The starting design is an 82-residue minibinder that lies along an edge of its target, the transcription factor Pcc1 from Euryarchaeota, touching it with a strand and a helix.

Target sequence: MKDAHIEIVYIHEKAKDIERLLRIEEDSSPFYKTKSQIKTEGNILKIEIESEDIPALRGSFNTFMNWLMAIEEGMKL

Starting design: MKVTLEEIAKRINEAFKNPEVKVTAKYDAETDTLKIRVSADEDHPPEVILAFTGMELDENDVKKIFGIVRSQIKFVSEIANQ

Structure prediction before any mutation:
């Protein structure tokens, strides 16, 4: 079976709020050749991105990274 | 030209020595899986794990993978500093 994936494991005291915000962004964005899952347990946020296409995987990872950075910056204010 | 997942693991471990983050690439022949873990501390969060299973890759793919690893490093470094 051919598969490429990324798992992001992130710890934040507001992990559930971050998950909610990420799901809003994800729901409003078309997926291109990737499948993602967002899970929270306590303060641990996990994001899993799966694809058969390496460029698509990279693009999705960069998108989640940019969303997380923007959410972090917004919560500081 | 084909590059094995095992060879990619070797190249990543040689190329990425970063004092702020840990980069570890491991190939498991039983599952034919390459895993590249980037973490702020020894296998503790925050971390990003990149994995490839059963894929035929070439030198262009290796370049793309190196790009992802740099993004993994950037993410972990910036989060650990905040």
């Amino acid at each position: 079976m051919k598969d490429a994936h990324i798992e992001i494991v992130y710890i934040h005291e507001k992990a559930k709020d971050i998950e909610r915000l990420l799901r809003i962004e994800e729901d409003s964005s078309p997926f291109y050749k990737t499948k993602s899952q967002i899970k929270t347990e306590g303060n641990i946020l996990k994001i899993e991105i799966e694809s058969e296409d390496i460029p698509a995987l990279r693009g999705s990872f960069n998108t989640f990274m940019n969303w997380l950075m923007a959410i972090e910056e917004g919560m500081k204010l | 030209m084909k590059v094995t997942l095992e060879e990619i693991a070797k190249r990543i471990n040689e190329a990425f020595k970063n004092p702020e983050v840990k980069v570890t690439a491991k190939y498991d022949a039983e599952t034919d899986t390459l895993k590249i873990r980037v973490s702020a501390d020894e296998d503790h969060p925050p971390e990003v794990i990149l994995a490839f299973t059963g894929m035929e890759l070439d030198e262009n793919d290796v370049k793309k993978i190196f790009g992802i690893v740099r993004s993994q490093i950037k993410f972990v470094s910036e989060i650990a500093n905040q």

The binder's third strand pairs with the target's first, with binder residues 47, 49, 51 and 53 making backbone hydrogen bonds to target Val9, Glu7, His5 and Asp3. Between them, binder Val48, Leu50 and Phe52 reach target Ile8, Ile6 and Ala4. The binder's second helix covers a largely nonpolar target surface that includes Ile54, Phe61, Met65 and Leu68. Every structure and binding outcome here is computed, and none is measured.

What happens when the starting design, the current lead, takes V48I, I49K, F52S and G54A?

Prediction: Predicted affinity is much lower. No reliable bound structure emerges, so there are no new contacts to inspect. A small, polar serine plausibly cannot cover target Ala4 and Ile54 as binder Phe52 does, but the other strand edits and the loop edit at 54 may share the blame.

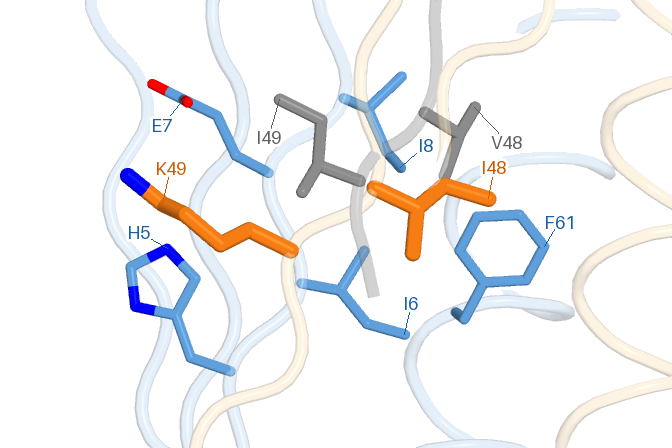
V48I and I49K near target Ile6, Glu7, Ile8 and Phe61, with old side chains gray, new ones orange and target residues blue. These views use one predicted model apiece and draw its polar contacts as dashes; the text goes by what most predictions agree on, which may be fewer bonds.

How does the binder's pairing strand respond to E47D and L50H?

Prediction: This pair is expected to reduce affinity sharply, and the pose is again uncertain. Histidine puts a polar ring where binder Leu50 meets target Ile6, while aspartate, a poor strand former, replaces the residue bonded to target Val9. Either could undermine the pairing.

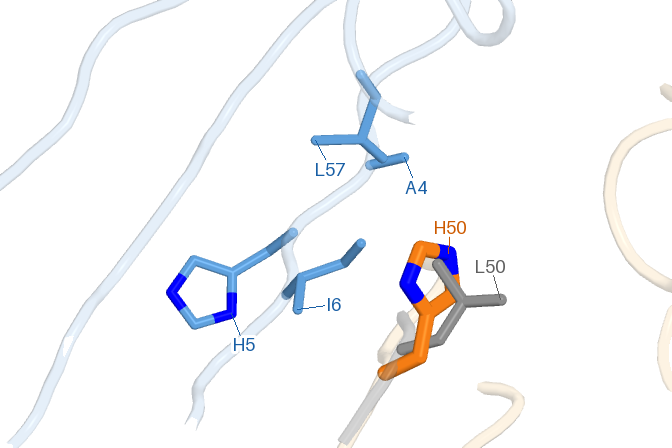
L50H beside target Ala4, His5, Ile6 and Leu57.

What about V48L and L50F in the strand, with S71T and F75M in the helix?

Prediction: The design is predicted to bind far worse. It settles in a different pose, with binder Phe50 against target Ile8, Phe61 and Met65, and binder Met75 displaced to target Ile11 and His12. Binder Leu48 and Thr71 make only glancing contact. The larger strand side chains may not fit the original arrangement.

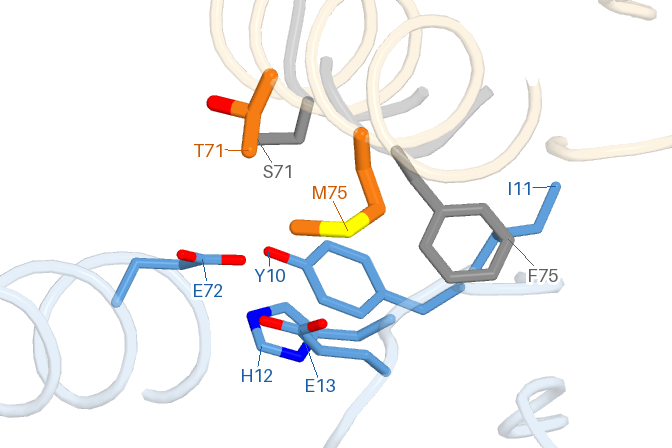
F75M and S71T near target Tyr10, Ile11, His12 and Glu72, with the old binder laid onto the new pose.

Where do M55L in the loop and S71D, F75D and I79V in the helix lead?

Prediction: Together they are predicted to diminish binding greatly. Binder Asp71 gains a salt bridge to target Arg58, but binder Asp75 keeps only target Met65, losing Ile8 and Leu68. Binder Leu55 also lets go of target Ala4 and Ile54. Replacing nonpolar cover with charge probably costs more than the salt bridge returns.

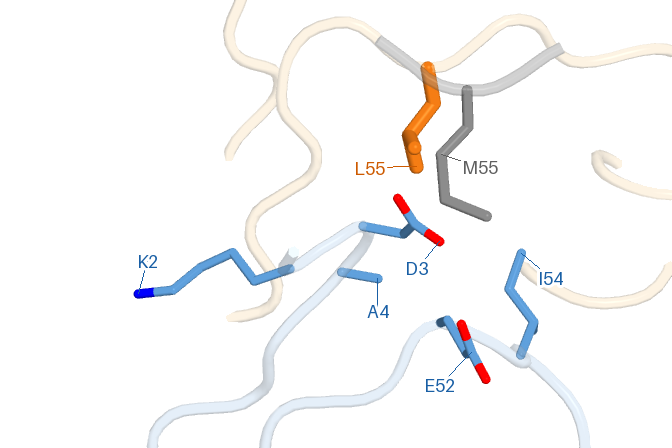
M55L near target Asp3, Ala4 and Ile54.

What follows from V48F, I49L, F52N and I79V?

Prediction: Expected affinity falls steeply, and no dependable pose is found. A bulky ring at binder position 48 may crowd target Ile8 and Phe61, and asparagine at 52 puts another polar group opposite target Ala4 and Ile54. Without a settled structure, both explanations are tentative.

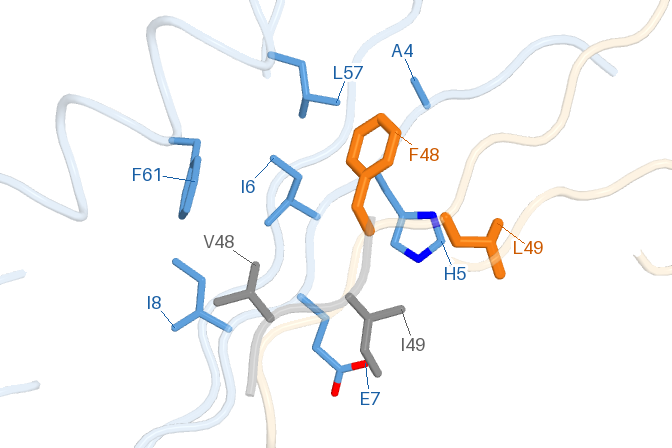
V48F and I49L near target Glu7, Ile8 and Phe61, with the variant laid onto the earlier design's pose.

What is the effect of E47R, A51T and F52L in the strand, plus K64Q in the helix?

Prediction: Predicted affinity is higher, and this design becomes the current lead, with all four edits carried forward. Binder Arg47 and Thr51 keep their backbone bonds, and Leu52 still offers target Ala4 a nonpolar partner. Binder Gln64 hydrogen-bonds to target Arg58, replacing a lysine that may have repelled it. Binder Ile65, Ile68 and Ser71 gain contact with target Ile54, Phe61 and Met65, respectively. The helix seems better seated, though no single edit can be credited.

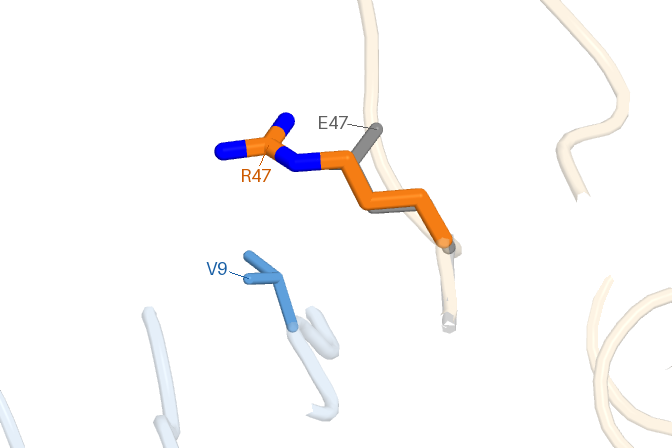
E47R beside target Val9.

How does the current lead fare with R47K, V48L, L57D and I68T?

Prediction: It is predicted to bind worse. Binder Lys47 and Leu48 preserve their predecessors' contacts. However, Asp57 in the binder's loop nearly loses target Ile54, and Thr68 in its helix only grazes target Arg58 and Phe61. Thinner hydrophobic contact is the likely cause.

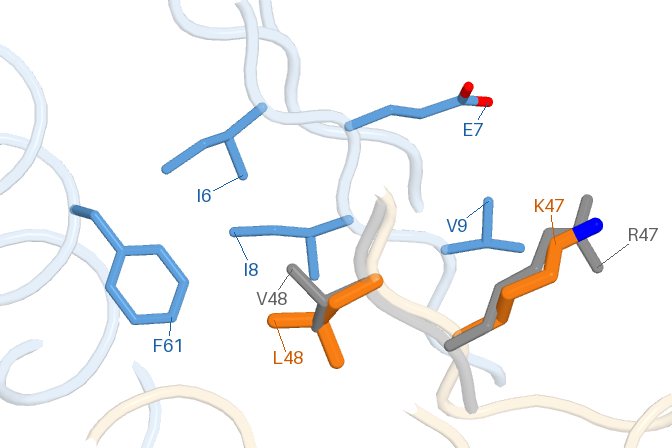
V48L and R47K near target Glu7, Ile8, Val9 and Phe61.

What do M55Q in the loop and Q82L at the binder's end do?

Prediction: Predicted affinity is about the same, so neither is kept. Binder Gln55 gives up methionine's contacts with target Lys2, Ala4 and Ile54, while binder Leu82 finds target Glu72. The changes may offset each other, or both may matter little.

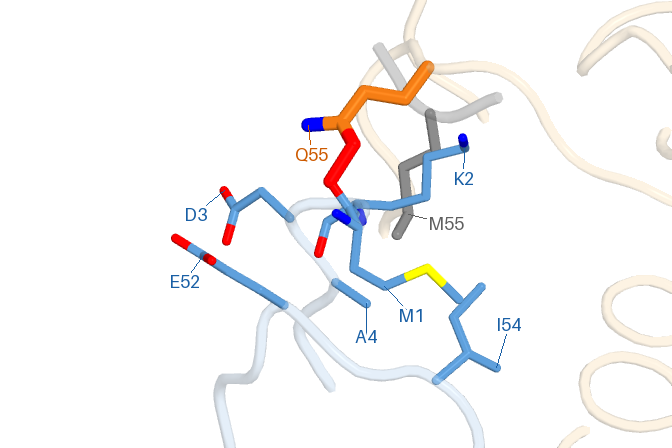
M55Q near target Lys2, Ala4 and Ile54.

How do T51S, Q64E, G67A and S71G compare with the current lead?

Prediction: Binding is expected to be essentially unchanged, and the lead stands. Binder Ser51 retains the backbone bond to target His5, and binder Glu64 forms a salt bridge with target Arg58, which Ala67 only brushes. Binder Gly71 loses the hydrogen bond to target Asn62 and most contact with Phe61 and Met65, perhaps cancelling any benefit.

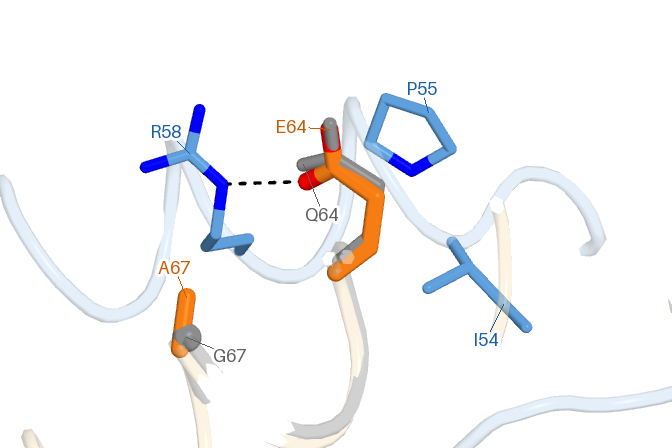
Q64E and G67A near target Pro55 and Arg58.

What comes of I49M, K63Y, Q64Y and I65V?

Prediction: Expected affinity hardly moves, and the edits are dropped. Binder Met49 keeps the backbone bond to target Glu7, Val65 still reaches target Ile54, and Tyr63 has no lasting contact. Binder Tyr64 rests against target Pro55 and Arg58 without glutamine's hydrogen bond, suggesting that this bond is replaceable.

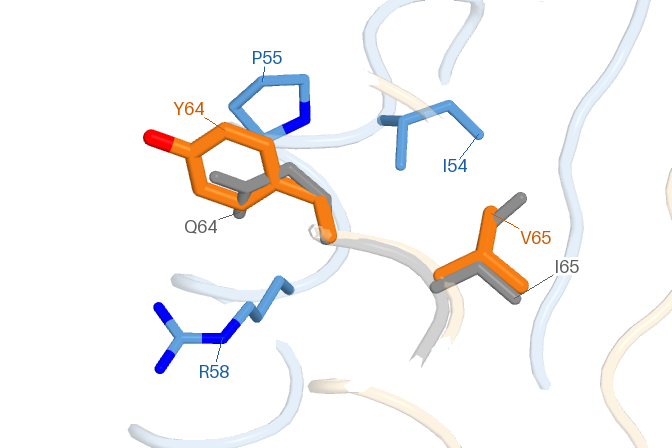
Q64Y and I65V near target Ile54, Pro55 and Arg58.

What if the binder receives L50R, G54N, Q72E and E78Y?

Prediction: This combination is predicted to diminish binding severely. Binder Tyr78 makes new contacts with target Met69, Glu72 and Glu73, including a hydrogen bond to the last. But binder Arg50 and Glu72 now hold charges against target Ile6 and Phe61, respectively, and binder Ile65 and Ile68 lose their contacts with target Ile54 and Phe61. Burying those charges probably outweighs anything the tyrosine adds.

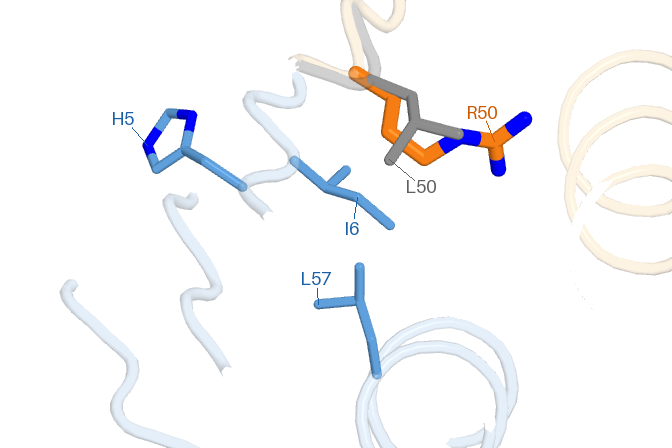
L50R beside target His5, Ile6 and Leu57.

What do R47H and Q82R bring?

Prediction: They leave predicted binding about level, and the lead is retained. Binder His47 engages target Val9 just as arginine does, so a full positive charge seems unnecessary there. Binder Arg82 adds a hydrogen bond to the backbone of target Ile11, with no evident net gain.

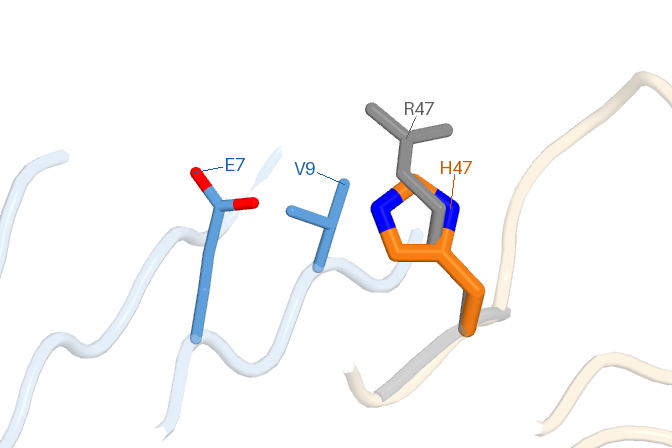
R47H near target Glu7 and Val9.

How does the design behave with R47K, I49V, Q64R and I79Y?

Prediction: Predicted affinity is far lower. The pose changes and the strand slips out of register, so binder Val49 bonds to target Val9 instead of Glu7, and binder Lys47 moves to target Ile11. Binder Arg64 leaves target Arg58 for Asn62, and Tyr79 has little contact. Repulsion between the arginines could contribute, although this design does not isolate it.

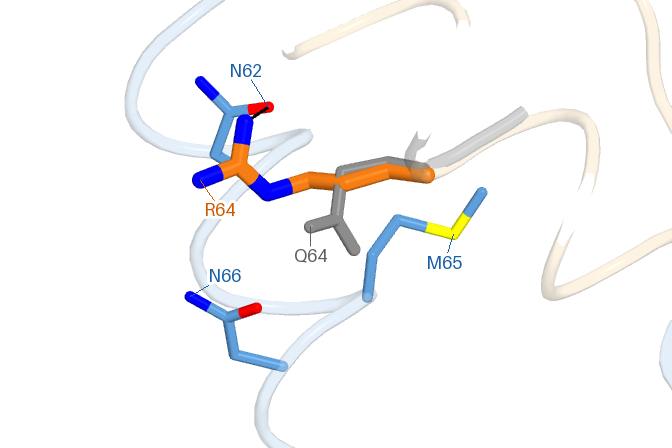
Q64R near target Asn62, Met65 and Asn66, with the old binder laid onto the new pose.

What results from T53V, L57R, S71T and E78N?

Prediction: The design is predicted to bind about as well as the current lead, which stays. Binder Val53 keeps the backbone bond to target Asp3, Thr71 retains target Phe61 and Asn62, and Asn78 makes no stable contact. Binder residues 55, 57 and 65 lose target Ile54, but binder Asp61 and Gln64 take it up, which may compensate.

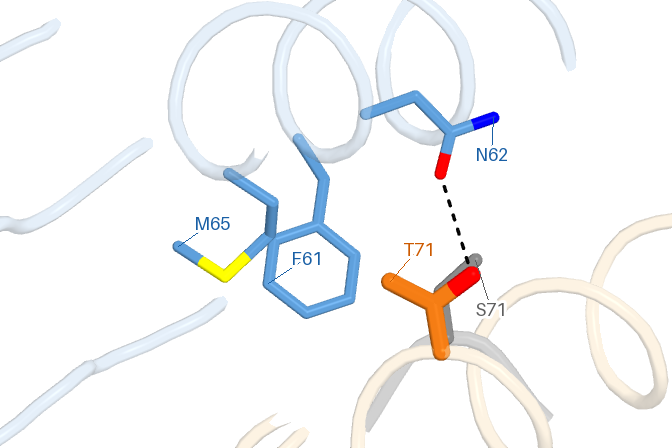
S71T near target Phe61, Asn62 and Met65.

What happens with G54Q in the loop and E78P in the helix?

Prediction: These edits are expected to reduce affinity. Neither position has much target contact before or after, so the contacts explain little. Proline tends to disrupt helices, and glycine may allow a loop shape that glutamine resists.

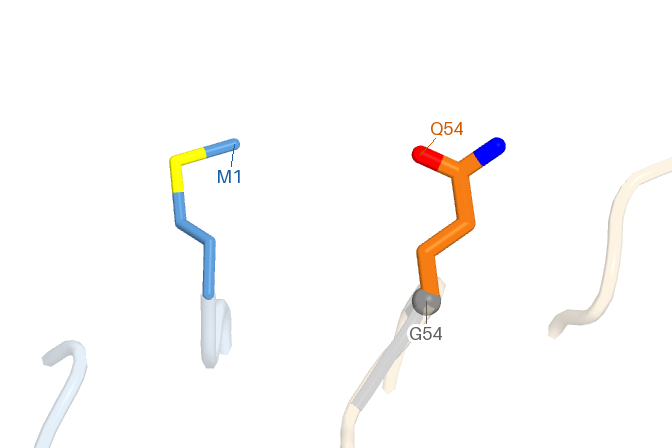
G54Q beside target Met1.

How about I49W in the strand and I68D in the helix?

Prediction: Predicted affinity is lower. Binder Trp49 maintains the backbone bond to target Glu7. Binder Asp68 stays against target Arg58 but loses Phe61, and binder Ser71 loses target Met65. As with threonine, a polar residue at binder position 68 seems a poor match for the aromatic ring, even with an opposite charge nearby.

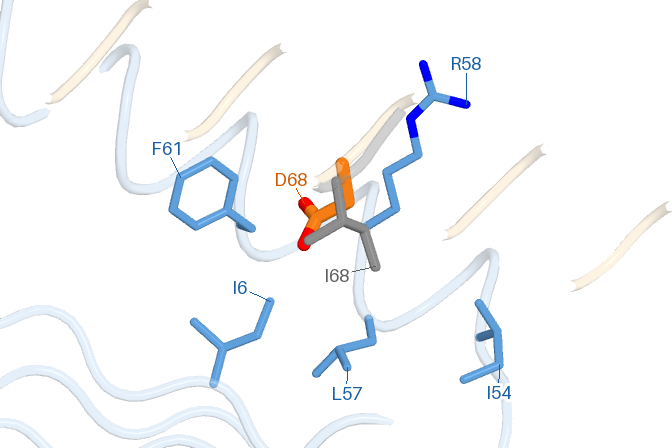
I68D near target Ile6, Arg58 and Phe61.

What is the outcome of R47W, I49F, D61L and F75I?

Prediction: The design is predicted to bind worse. The binder's new aromatic residues keep the strand bonds, and its Leu61 reaches target Pro55. Binder Ile75, however, touches target Met65 and Met69 while losing Ile8, Tyr10 and Leu68. Isoleucine branches close to the backbone and may not reach as deeply into this patch.

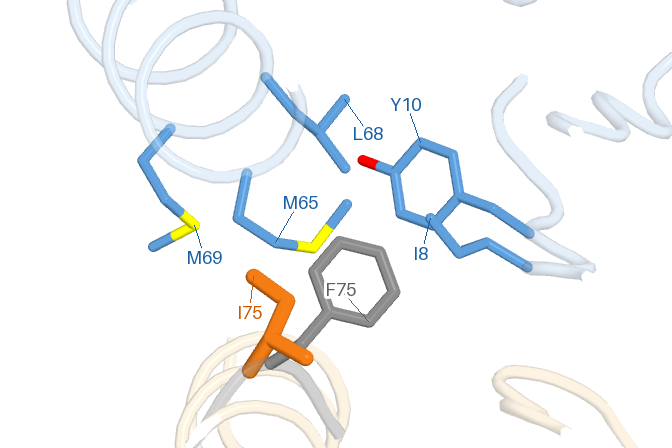
F75I near target Ile8, Tyr10, Met65, Leu68 and Met69.

What do F75L and E78F do in the binder's helix?

Prediction: They are predicted to boost binding, and both join the current lead. Binder Leu75 keeps target Ile8, Met65 and Leu68 and trades Tyr10 for Phe61, while binder Pro45 picks up target Tyr10. Binder Phe78 lies across target Met69, Glu72 and Glu73, where glutamate had no steady contact. A snug fit at 75, wider coverage at 78, or both could explain the gain.

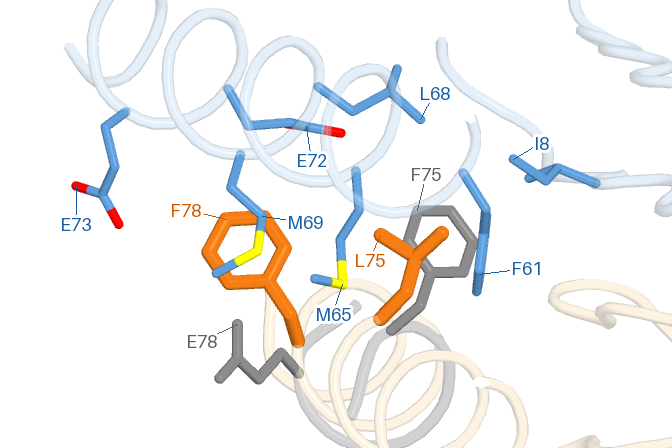
F75L and E78F near target Ile8, Phe61, Met65, Leu68, Met69, Glu72 and Glu73.

The best design overall carries E47R, A51T, F52L, K64Q, F75L and E78F. It is predicted to bind better than the start, with a confidently modelled interface.

Final design: MKVTLEEIAKRINEAFKNPEVKVTAKYDAETDTLKIRVSADEDHPPRVILTLTGMELDENDVKQIFGIVRSQIKLVSFIANQ

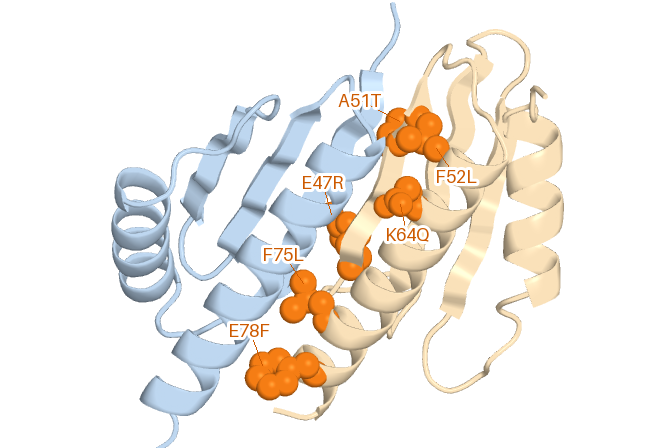
The whole final complex, with the target pale blue, the binder pale orange and side chains that differ from the start as orange spheres.

For this target, the predictions favor a binder strand paired in register with target Asp3 through Val9. Its backbone-bonding positions, 47, 49, 51 and 53, each accept some substitution. The intervening positions appear to need well-fitted nonpolar side chains: valine at 48, leucine at 50, and leucine or phenylalanine at 52. Every design altering binder Val48, Leu50 or the loop's Gly54 has lower predicted affinity, though always alongside other edits.

On the binder's helix, the predictions favor isoleucine at 68 against target Phe61, leucine at 75 among target Ile8, Phe61, Met65 and Leu68, and phenylalanine at 78 over target Met69. Binder position 64, facing target Arg58, suits glutamine, glutamate or tyrosine better than a positive residue, and 71 accepts a small, uncharged side chain. They argue against charged or polar groups at the hydrophobic contacts, extra bulk at binder positions 48 and 50, proline in the helix, and giving up nonpolar coverage for a salt bridge or hydrogen bond.